The target is a DUF3592 domain-containing protein from Prevotella.

Target sequence: MKIERKMISYCALLAYLTIPIYHMWKDNKISETPSVTLGVVDNLYYAHYLPYFSYTYKVNGKRFKGSEKRFGRFGLLKKGDTIIVNYDFKSPDISKPYIRK

Starting nanobody, numbered sequentially along the chain: QVQLVESGGGLVQAGGSLRLSCAASGFTLSNYLIAWFRRAPGKEREFVAAIRGRSGKKFYTDSVKGRFTISRDHAKNTVSLQMNSLRPEDTAVYYCAAFEDLSGGILNSNESYWGQGTRVTVSA

Computed backbone of the complex, before any changes:
Amino acid sequence: MKIERKMISYCALLAYLTIPIYHMWKDNKISETPSVTLGVVDNLYYAHYLPYFSYTYKVNGKRFKGSEKRFGRFGLLKKGDTIIVNYDFKSPDISKPYIRK
Amino acid sequence: QVQLVESGGGLVQAGGSLRLSCAASGFTLSNYLIAWFRRAPGKEREFVAAIRGRSGKKFYTDSVKGRFTISRDHAKNTVSLQMNSLRPEDTAVYYCAAFEDLSGGILNSNESYWGQGTRVTVSA
């Protein structure tokens, strides 16, 4: 049994797990000290074969950026659209777009 | 013609209350997100509160939670901001804005409308 093949599999698994762990951490962080503002979509792009968008928003006069997957209702987004942004009050650079109906 | 008109601003002592009103004409509020913004002297405009016209879902910036209440009156086609426990740092010109609500919180930036603003001054 080759260690080389097992090591490649572990590296792929580790990379595969870090993305969902980061998103879980982000959701928890925002839930602890949530706040809301409006943001503007500034780009539509692909990363790792998945469609994404980026957005900007202001908190206390300072600009911040975020990004999210362009699935579901976000499939209708265009550059320049305004969205509702949930962000962490203590760390405003941590954010997610509001999606719920 | 679409128009938003704010009213209810004024001078109040700290700890006092004011109720701002935003009257909409030329469109129904049900397809819009209605938001209040404020601009304090020497500062940039900041988000205060919003209400989705169709669902009535409400949003507040952290600094006003528990003190301000946004509400909607369908019959009058108005949105109100009840501001309680006012502080000197709430002193600002308050603006009402309307954003066409396309789907699930996606707003049409090309269809945004703004009022002229109403001044709120909170004295110590």
């Amino acid at each position: 049994m080759k260690i080389e093949r097992k090591m490649i599999s572990y590296c792929a698994l580790l990379a595969y797990l870090t993305i969902p762990i980061y998103h879980m951490w982000k959701d928890n962080k925002i839930s602890e000290t949530p706040s809301v503002t409006l943001g503007v979509v500034d780009n539509l792009y692909y990363a790792h074969y998945l469609p994404y968008f980026s957005y900007t928003y202001k908190v206390n006069g300072k600009r911040f950026k975020g990004s999210e997957k362009r699935f579901g209702r976000f499939g209708l987004l265009k550059k320049g659209d305004t969205i509702i942004v949930n962000y962490d009050f203590k760390s405003p650079d941590i954010s997610k777009p509001y999606i719920r109906k | 013609q679409v128009q938003l008109v704010e009213s209810g601003g004024g001078l109040v002592q700290a700890g006092g209350s004011l109720r701002l009103s935003c009257a909409a004409s030329g469109f129904t509020l049900s397809n819009y997100l209605i938001a209040w913004f404020r601009r304090a002297p020497g500062k940039e405009r900041e988000f205060v509160a919003a209400i989705r016209g169709r669902s009535g879902k409400k949003f507040y910036t952290d600094s006003v939670k528990g003190r301000f209440t946004i509400s909607r009156d369908h019959a009058k086609n108005t949105v109100s901001l009840q501001m309680n426990s006012l502080r000197p740092e709430d002193t600002a010109v308050y603006y009402c804005a309307a954003f066409e609500d396309l789907s699930g919180g996606i707003l049409n930036s090309n269809e945004s409308y703004w009022g002229q603003g109403t001044r709120v001054t909170v004295s110590a």

All structures and outcomes here come from computation, and none from experiment.

What happens when L33I in CDR1 is paired with F59Y in CDR2? The binder's L33 rests on target I84, and its F59 on target V36, I84 and Y98. The pair is predicted to destabilize the complex severely. No reliable pose emerges, so it is unclear whether the reshaped aliphatic side chain or the added hydroxyl suits this mostly nonpolar patch poorly. The starting design remains the current lead.

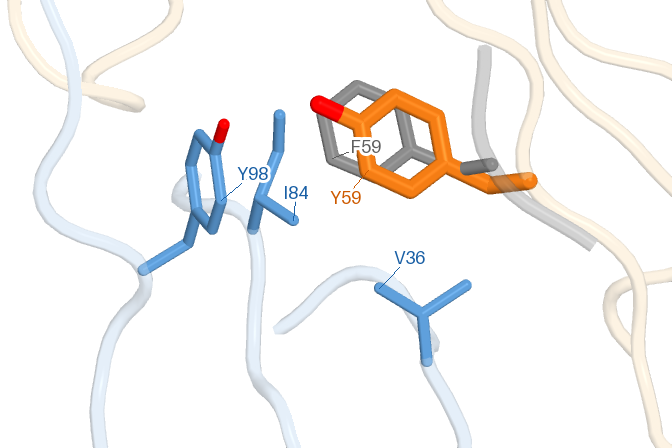
F59Y beside target V36, I84 and Y98, with the old side chain gray, the new one orange and target residues blue. Throughout, dashed lines are the polar contacts of just the one model drawn; the text goes by what most predictions agree on, which may be fewer bonds.

How does CDR3 respond to S103G and S109G? S103 hydrogen-bonds to target R73, and S109 to target G80 and T82. This is a predicted gain, and both edits enter the current lead. G103 has no lasting contact and G109 only grazes target G80, D81 and T82, but binder G105 gains a backbone-to-backbone hydrogen bond with target I84. Glycine's flexibility may let the loop settle along the target strand.

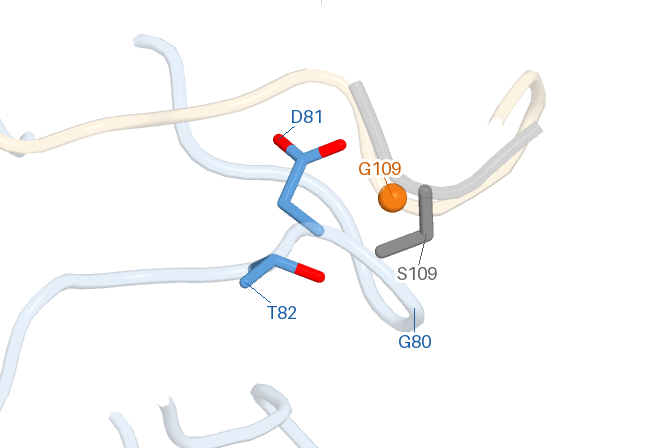
S109G with target G80, D81 and T82.

What if F59I and F99S replace two aromatic rings? F59 covers target V36, I84 and Y98, while F99 in CDR3 lies against target L38. The variant underperforms badly in silico and is dropped. Its placement is uncertain, and although the loss of nonpolar surface is a plausible cause, neither edit can be singled out.

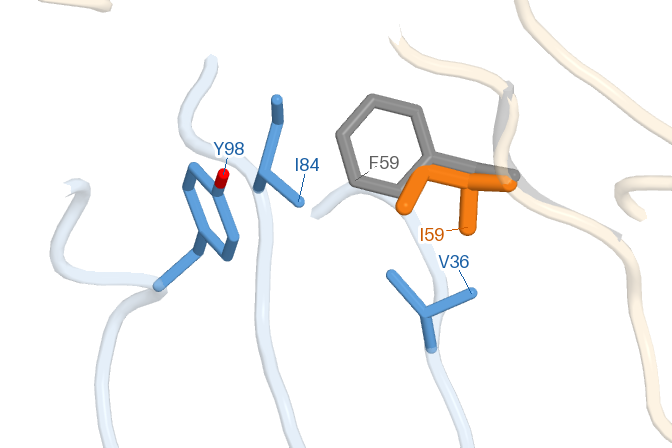
F59I, laid onto the earlier design's pose, with target V36, I84 and Y98.

What do L102G, I106V and G109A do in CDR3? L102 has no regular partner, I106 nestles against target R73, F74 and L77, and G109 skims target G80, D81 and T82. Together they are predicted to be harmful, so the current lead stands. Without a dependable pose, the reason is a guess: valine may reach less far, or moving a glycine may change how the loop bends.

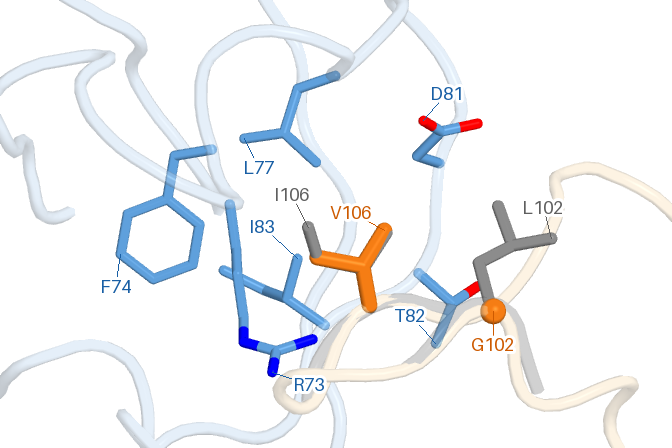
I106V and L102G with target R73, F74, L77, D81, T82 and I83.

How do R52F, F99S and G105Y fare together? R52 in CDR2 sits near the similarly charged target R100, F99 touches target L38, and G105 pairs its backbone with target I84. The result is a predicted loss, and the edits are set aside. The model finds no convincing arrangement. Any relief of charge repulsion may be outweighed by removing a ring at 99 or crowding the loop at 105.

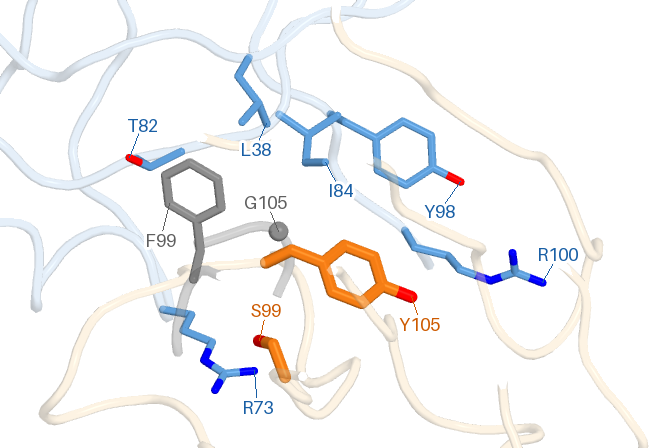
G105Y and F99S among target L38, R73, T82, I84, Y98 and R100.

Does it matter if L107I moves a single methyl branch in CDR3? L107 leans on target L38 and T82 and shares a backbone hydrogen bond with T82. This edit alone brings a large predicted loss and is rejected. The new contacts cannot be read reliably. Isoleucine branches right beside the backbone, where it may interfere with the close approach to the target strand.

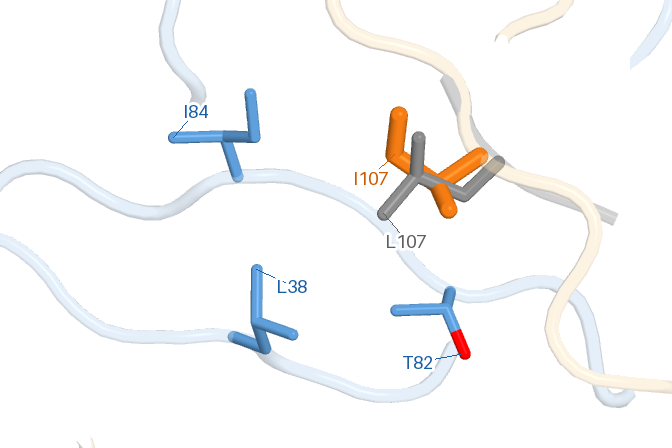
L107I next to target L38, T82 and I84.

What comes of changing polar CDR3 residues with E100R, N108S and N110E? E100 has no persistent target contact, and both asparagines just brush target D81. The variant outperforms in silico and becomes the current lead. Binder R100 still has no steady partner, S108 brushes target D81, and E110 lightly meets target K78. Opposite charges may help there, though such faint contacts explain little. In this design, binder G109 also has a backbone hydrogen bond to target D81.

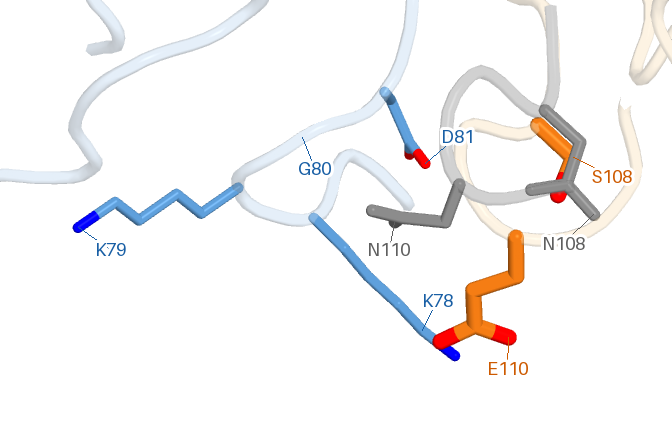
N110E and N108S near target K78, K79, G80 and D81.

What if G105I and I106G swap neighbouring residues while G109S restores a serine? G105 bonds to the backbone of target I84, I106 contacts target R73, F74 and L77, and G109 bonds to target D81. The combination is predicted to destabilize the complex and is not kept. I105 takes over target R73 and F74 but loses the backbone bond, and G106 hardly reaches target L77. S109 adds a hydrogen bond to target D81, and binder E110 forms a salt bridge with target K78. These polar gains apparently cannot replace what was lost.

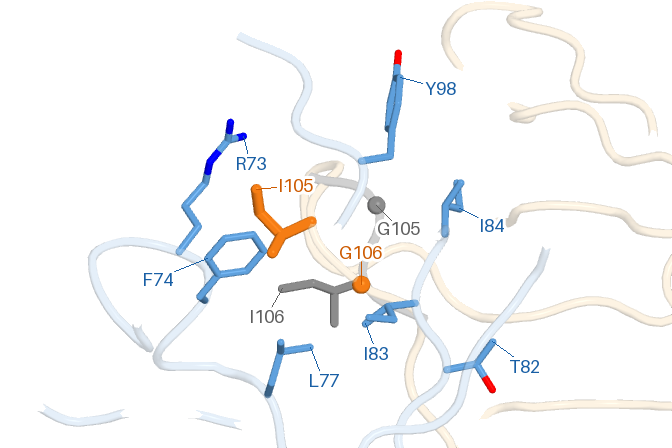
I106G and G105I with target R73, F74, L77, T82, I83, I84 and Y98.

Where do F59L and L107D take the design? F59 sits on target V36, I84 and Y98, and L107 holds target T82 through both side chain and backbone. They are predicted to be harmful, leaving the current lead unchanged. The binder adopts a different pose, with L59 against target P34, S35 and F89 and D107 lacking any stable contact. A smaller residue at 59 and a charge at 107 probably fit the original nonpolar surface less well.

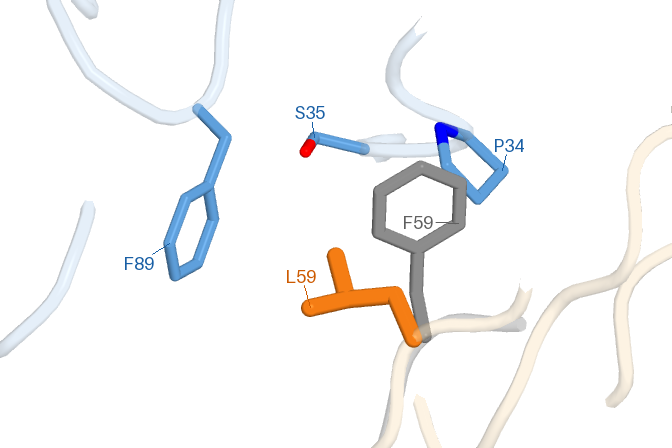
F59L with target P34, S35 and F89, the old binder laid onto the new pose.

What about an aromatic ring, through L107Y alone? The leucine touches target T82 and pairs with its backbone. This edit is predicted to stabilize the complex and joins the current lead. Y107 keeps both interactions and also reaches target I84. Nearby, binder L33 shifts from target I84 to L38, binder I106 trades target R73 for D81, and binder G105 loses its backbone bond. A broad ring may cover the strand better, and tyrosine, like leucine, has neither isoleucine's early branch nor aspartate's charge.

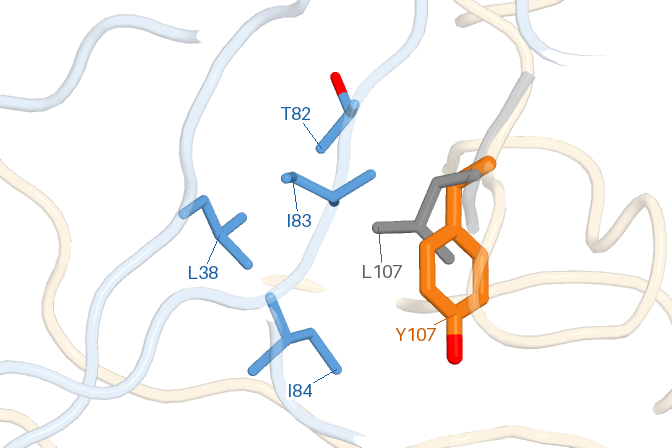
L107Y beside target L38, T82, I83 and I84.

How does CDR3 take the larger residues of G105T, S108I and G109A? G105 now only skims target T82, I83 and I84, S108 grazes target D81, and G109 bonds to that aspartate through its backbone. The predicted loss is large, and none is carried forward. No trustworthy pose shows why, but these positions may need to stay small for the loop to lie close to the target.

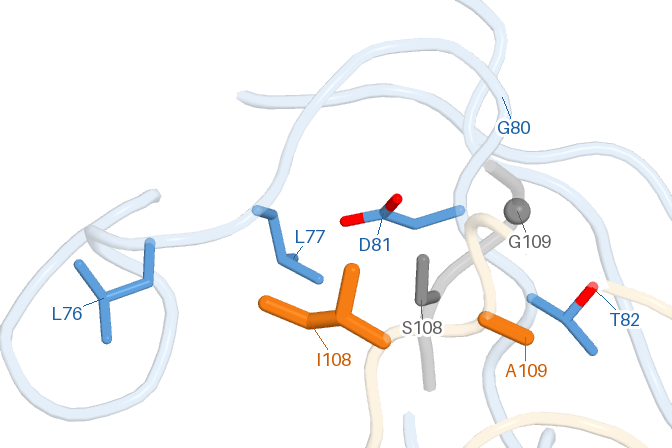
G109A and S108I with target L76, L77, G80, D81 and T82.

What follows from I106T together with the reversal Y107L? I106 is in contact with target F74, L76, L77 and D81, and Y107 with target T82 and I84. The variant falls far below the current lead in silico and is discarded. T106 retains only target L77, while L107 keeps the backbone bond and touches target L38 and T82. Leucine has already underperformed tyrosine here, and the smaller, more polar threonine probably adds to the cost by uncovering a hydrophobic patch.

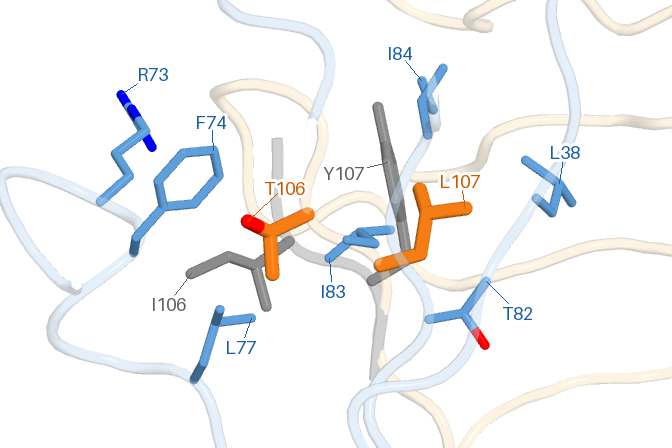
I106T and Y107L among target L38, R73, F74, L77, T82, I83 and I84.

What is the effect of combining F59I, Y107L and G109Y? F59 meets target V36, I84 and Y98, Y107 lies over target T82 and I84, and G109 hydrogen-bonds to target D81. The set is predicted to be very harmful, and the current lead stays. The binder cannot be placed with any certainty. Removing two contacting rings and putting bulk in place of a glycine could each contribute.

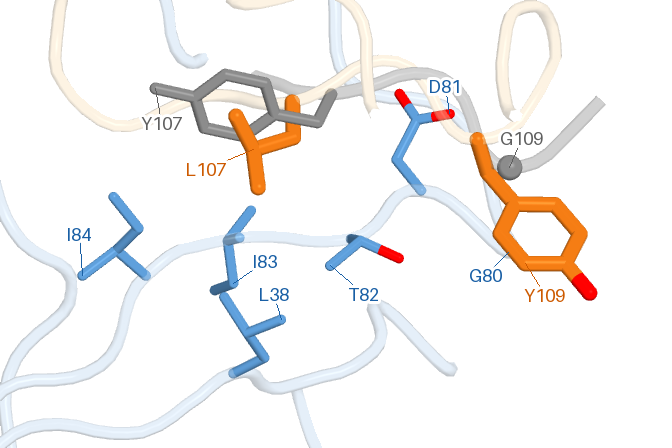
Y107L and G109Y with target L38, G80, D81, T82, I83 and I84.

What does R52W do on its own? The binder's arginine holds its positive charge close to that of target R100. The edit is predicted to destabilize the complex and is left out. Yet W52 rests against target R100, binder K57 reaches target Y98, and binder E110 gains a salt bridge with target K78. These contacts do not explain the loss, a reminder that removing an apparent repulsion need not improve a design.

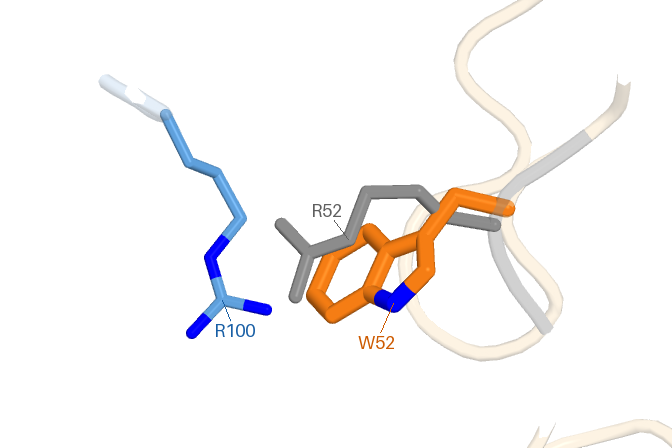
R52W beside target R100.

How do F59Y, G104D and I106L play out? F59 touches target V36, I84 and Y98, G104 in CDR3 brushes target R73 and F74, and I106 contacts target F74, L76, L77 and D81. The variant underperforms in silico, so the current lead is retained. Y59 loses target Y98, D104 meets target R73, and L106 gains R73 while giving up target L76 and D81. Even conservative replacements may disturb the fit at 59 and 106, though this trial cannot separate them from the new charge at 104.

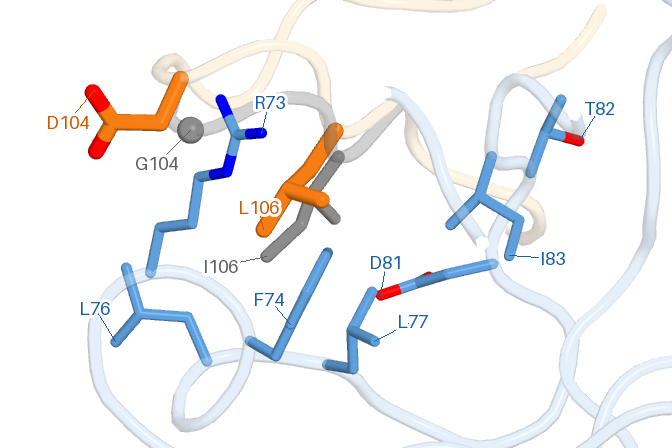
I106L and G104D with target R73, F74, L76, L77, D81, T82 and I83.

What if I106T comes with E110L, leaving Y107 in place? I106 lies against target F74, L76, L77 and D81, and E110 has a glancing contact with target K78. This is a predicted loss, and neither edit is adopted. T106 holds only target F74 and L77, and L110 finds no consistent partner. Thinner packing at 106 is again a likely cause, though the missing negative charge may matter too.

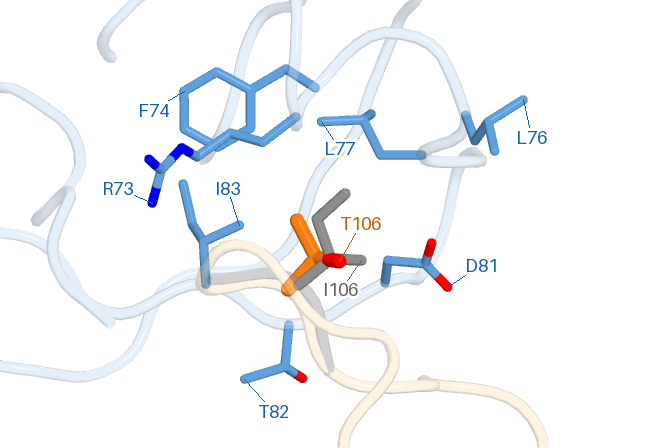
I106T among target R73, F74, L76, L77, D81, T82 and I83.

What happens when G109P makes the loop more rigid? G109 uses its backbone to hydrogen-bond with target D81. The edit is predicted to destabilize the complex greatly and is not kept. P109 presses against target G80 and D81, but the hydrogen bond is gone. Proline has no backbone NH to donate and cannot adopt many of glycine's conformations, either of which could account for the result.

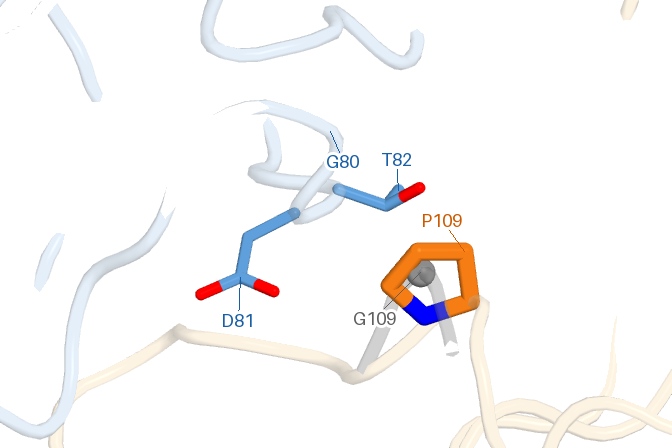
G109P next to target G80, D81 and T82.

The best design overall carries E100R, S103G, L107Y, N108S, S109G and N110E, all in CDR3. It far outperforms the starting nanobody in silico, although its modelled interface is only moderately certain.

Final sequence: QVQLVESGGGLVQAGGSLRLSCAASGFTLSNYLIAWFRRAPGKEREFVAAIRGRSGKKFYTDSVKGRFTISRDHAKNTVSLQMNSLRPEDTAVYYCAAFRDLGGGIYSGEESYWGQGTRVTVSA

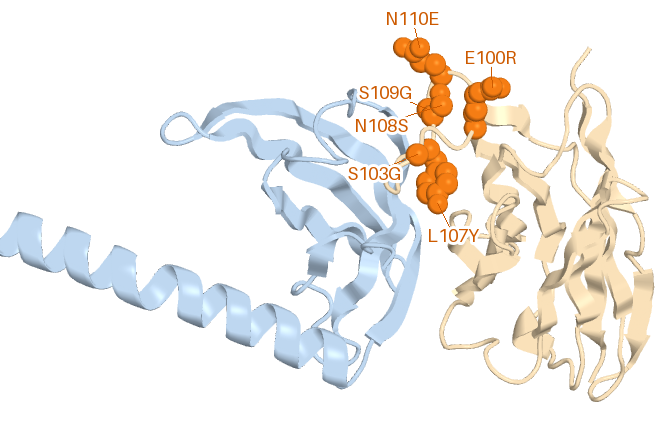
The whole final complex, with the target pale blue, the binder pale orange and the side chains that differ from the start as orange spheres.

The predictions favor a CDR3 that lies along the target strand around D81, T82 and I84. At binder position 107, tyrosine does best among the residues tried, pairing its backbone with target T82 and extending its ring to I84. It is the only gain traced to a single edit. At binder 106, the favored residue is isoleucine, whose nonpolar side chain meets target F74, L76 and L77. Every replacement there underperforms, though always alongside other edits. Small residues appear to suit the surrounding loop, with glycine at 103, 105 and 109 and serine at 108.

Outside CDR3, the predictions favor keeping binder F59 on target V36, I84 and Y98, again on evidence from combined edits. Binder L33 and the framework residues F37 and F47 gather around target L38. The framework also supplies a salt bridge from E44 to target K58 and a hydrogen bond from D62 to target S35, although no trial tests the framework positions.

The clearest things to avoid in the binder are isoleucine at 107, proline at 109 and tryptophan at 52, each predicted to be harmful by itself. Combinations that remove the ring at 59 or 99, shrink 106, put a charge at 107 or enlarge the glycines at 104, 105 and 109 are also disfavored, even when they add polar contacts.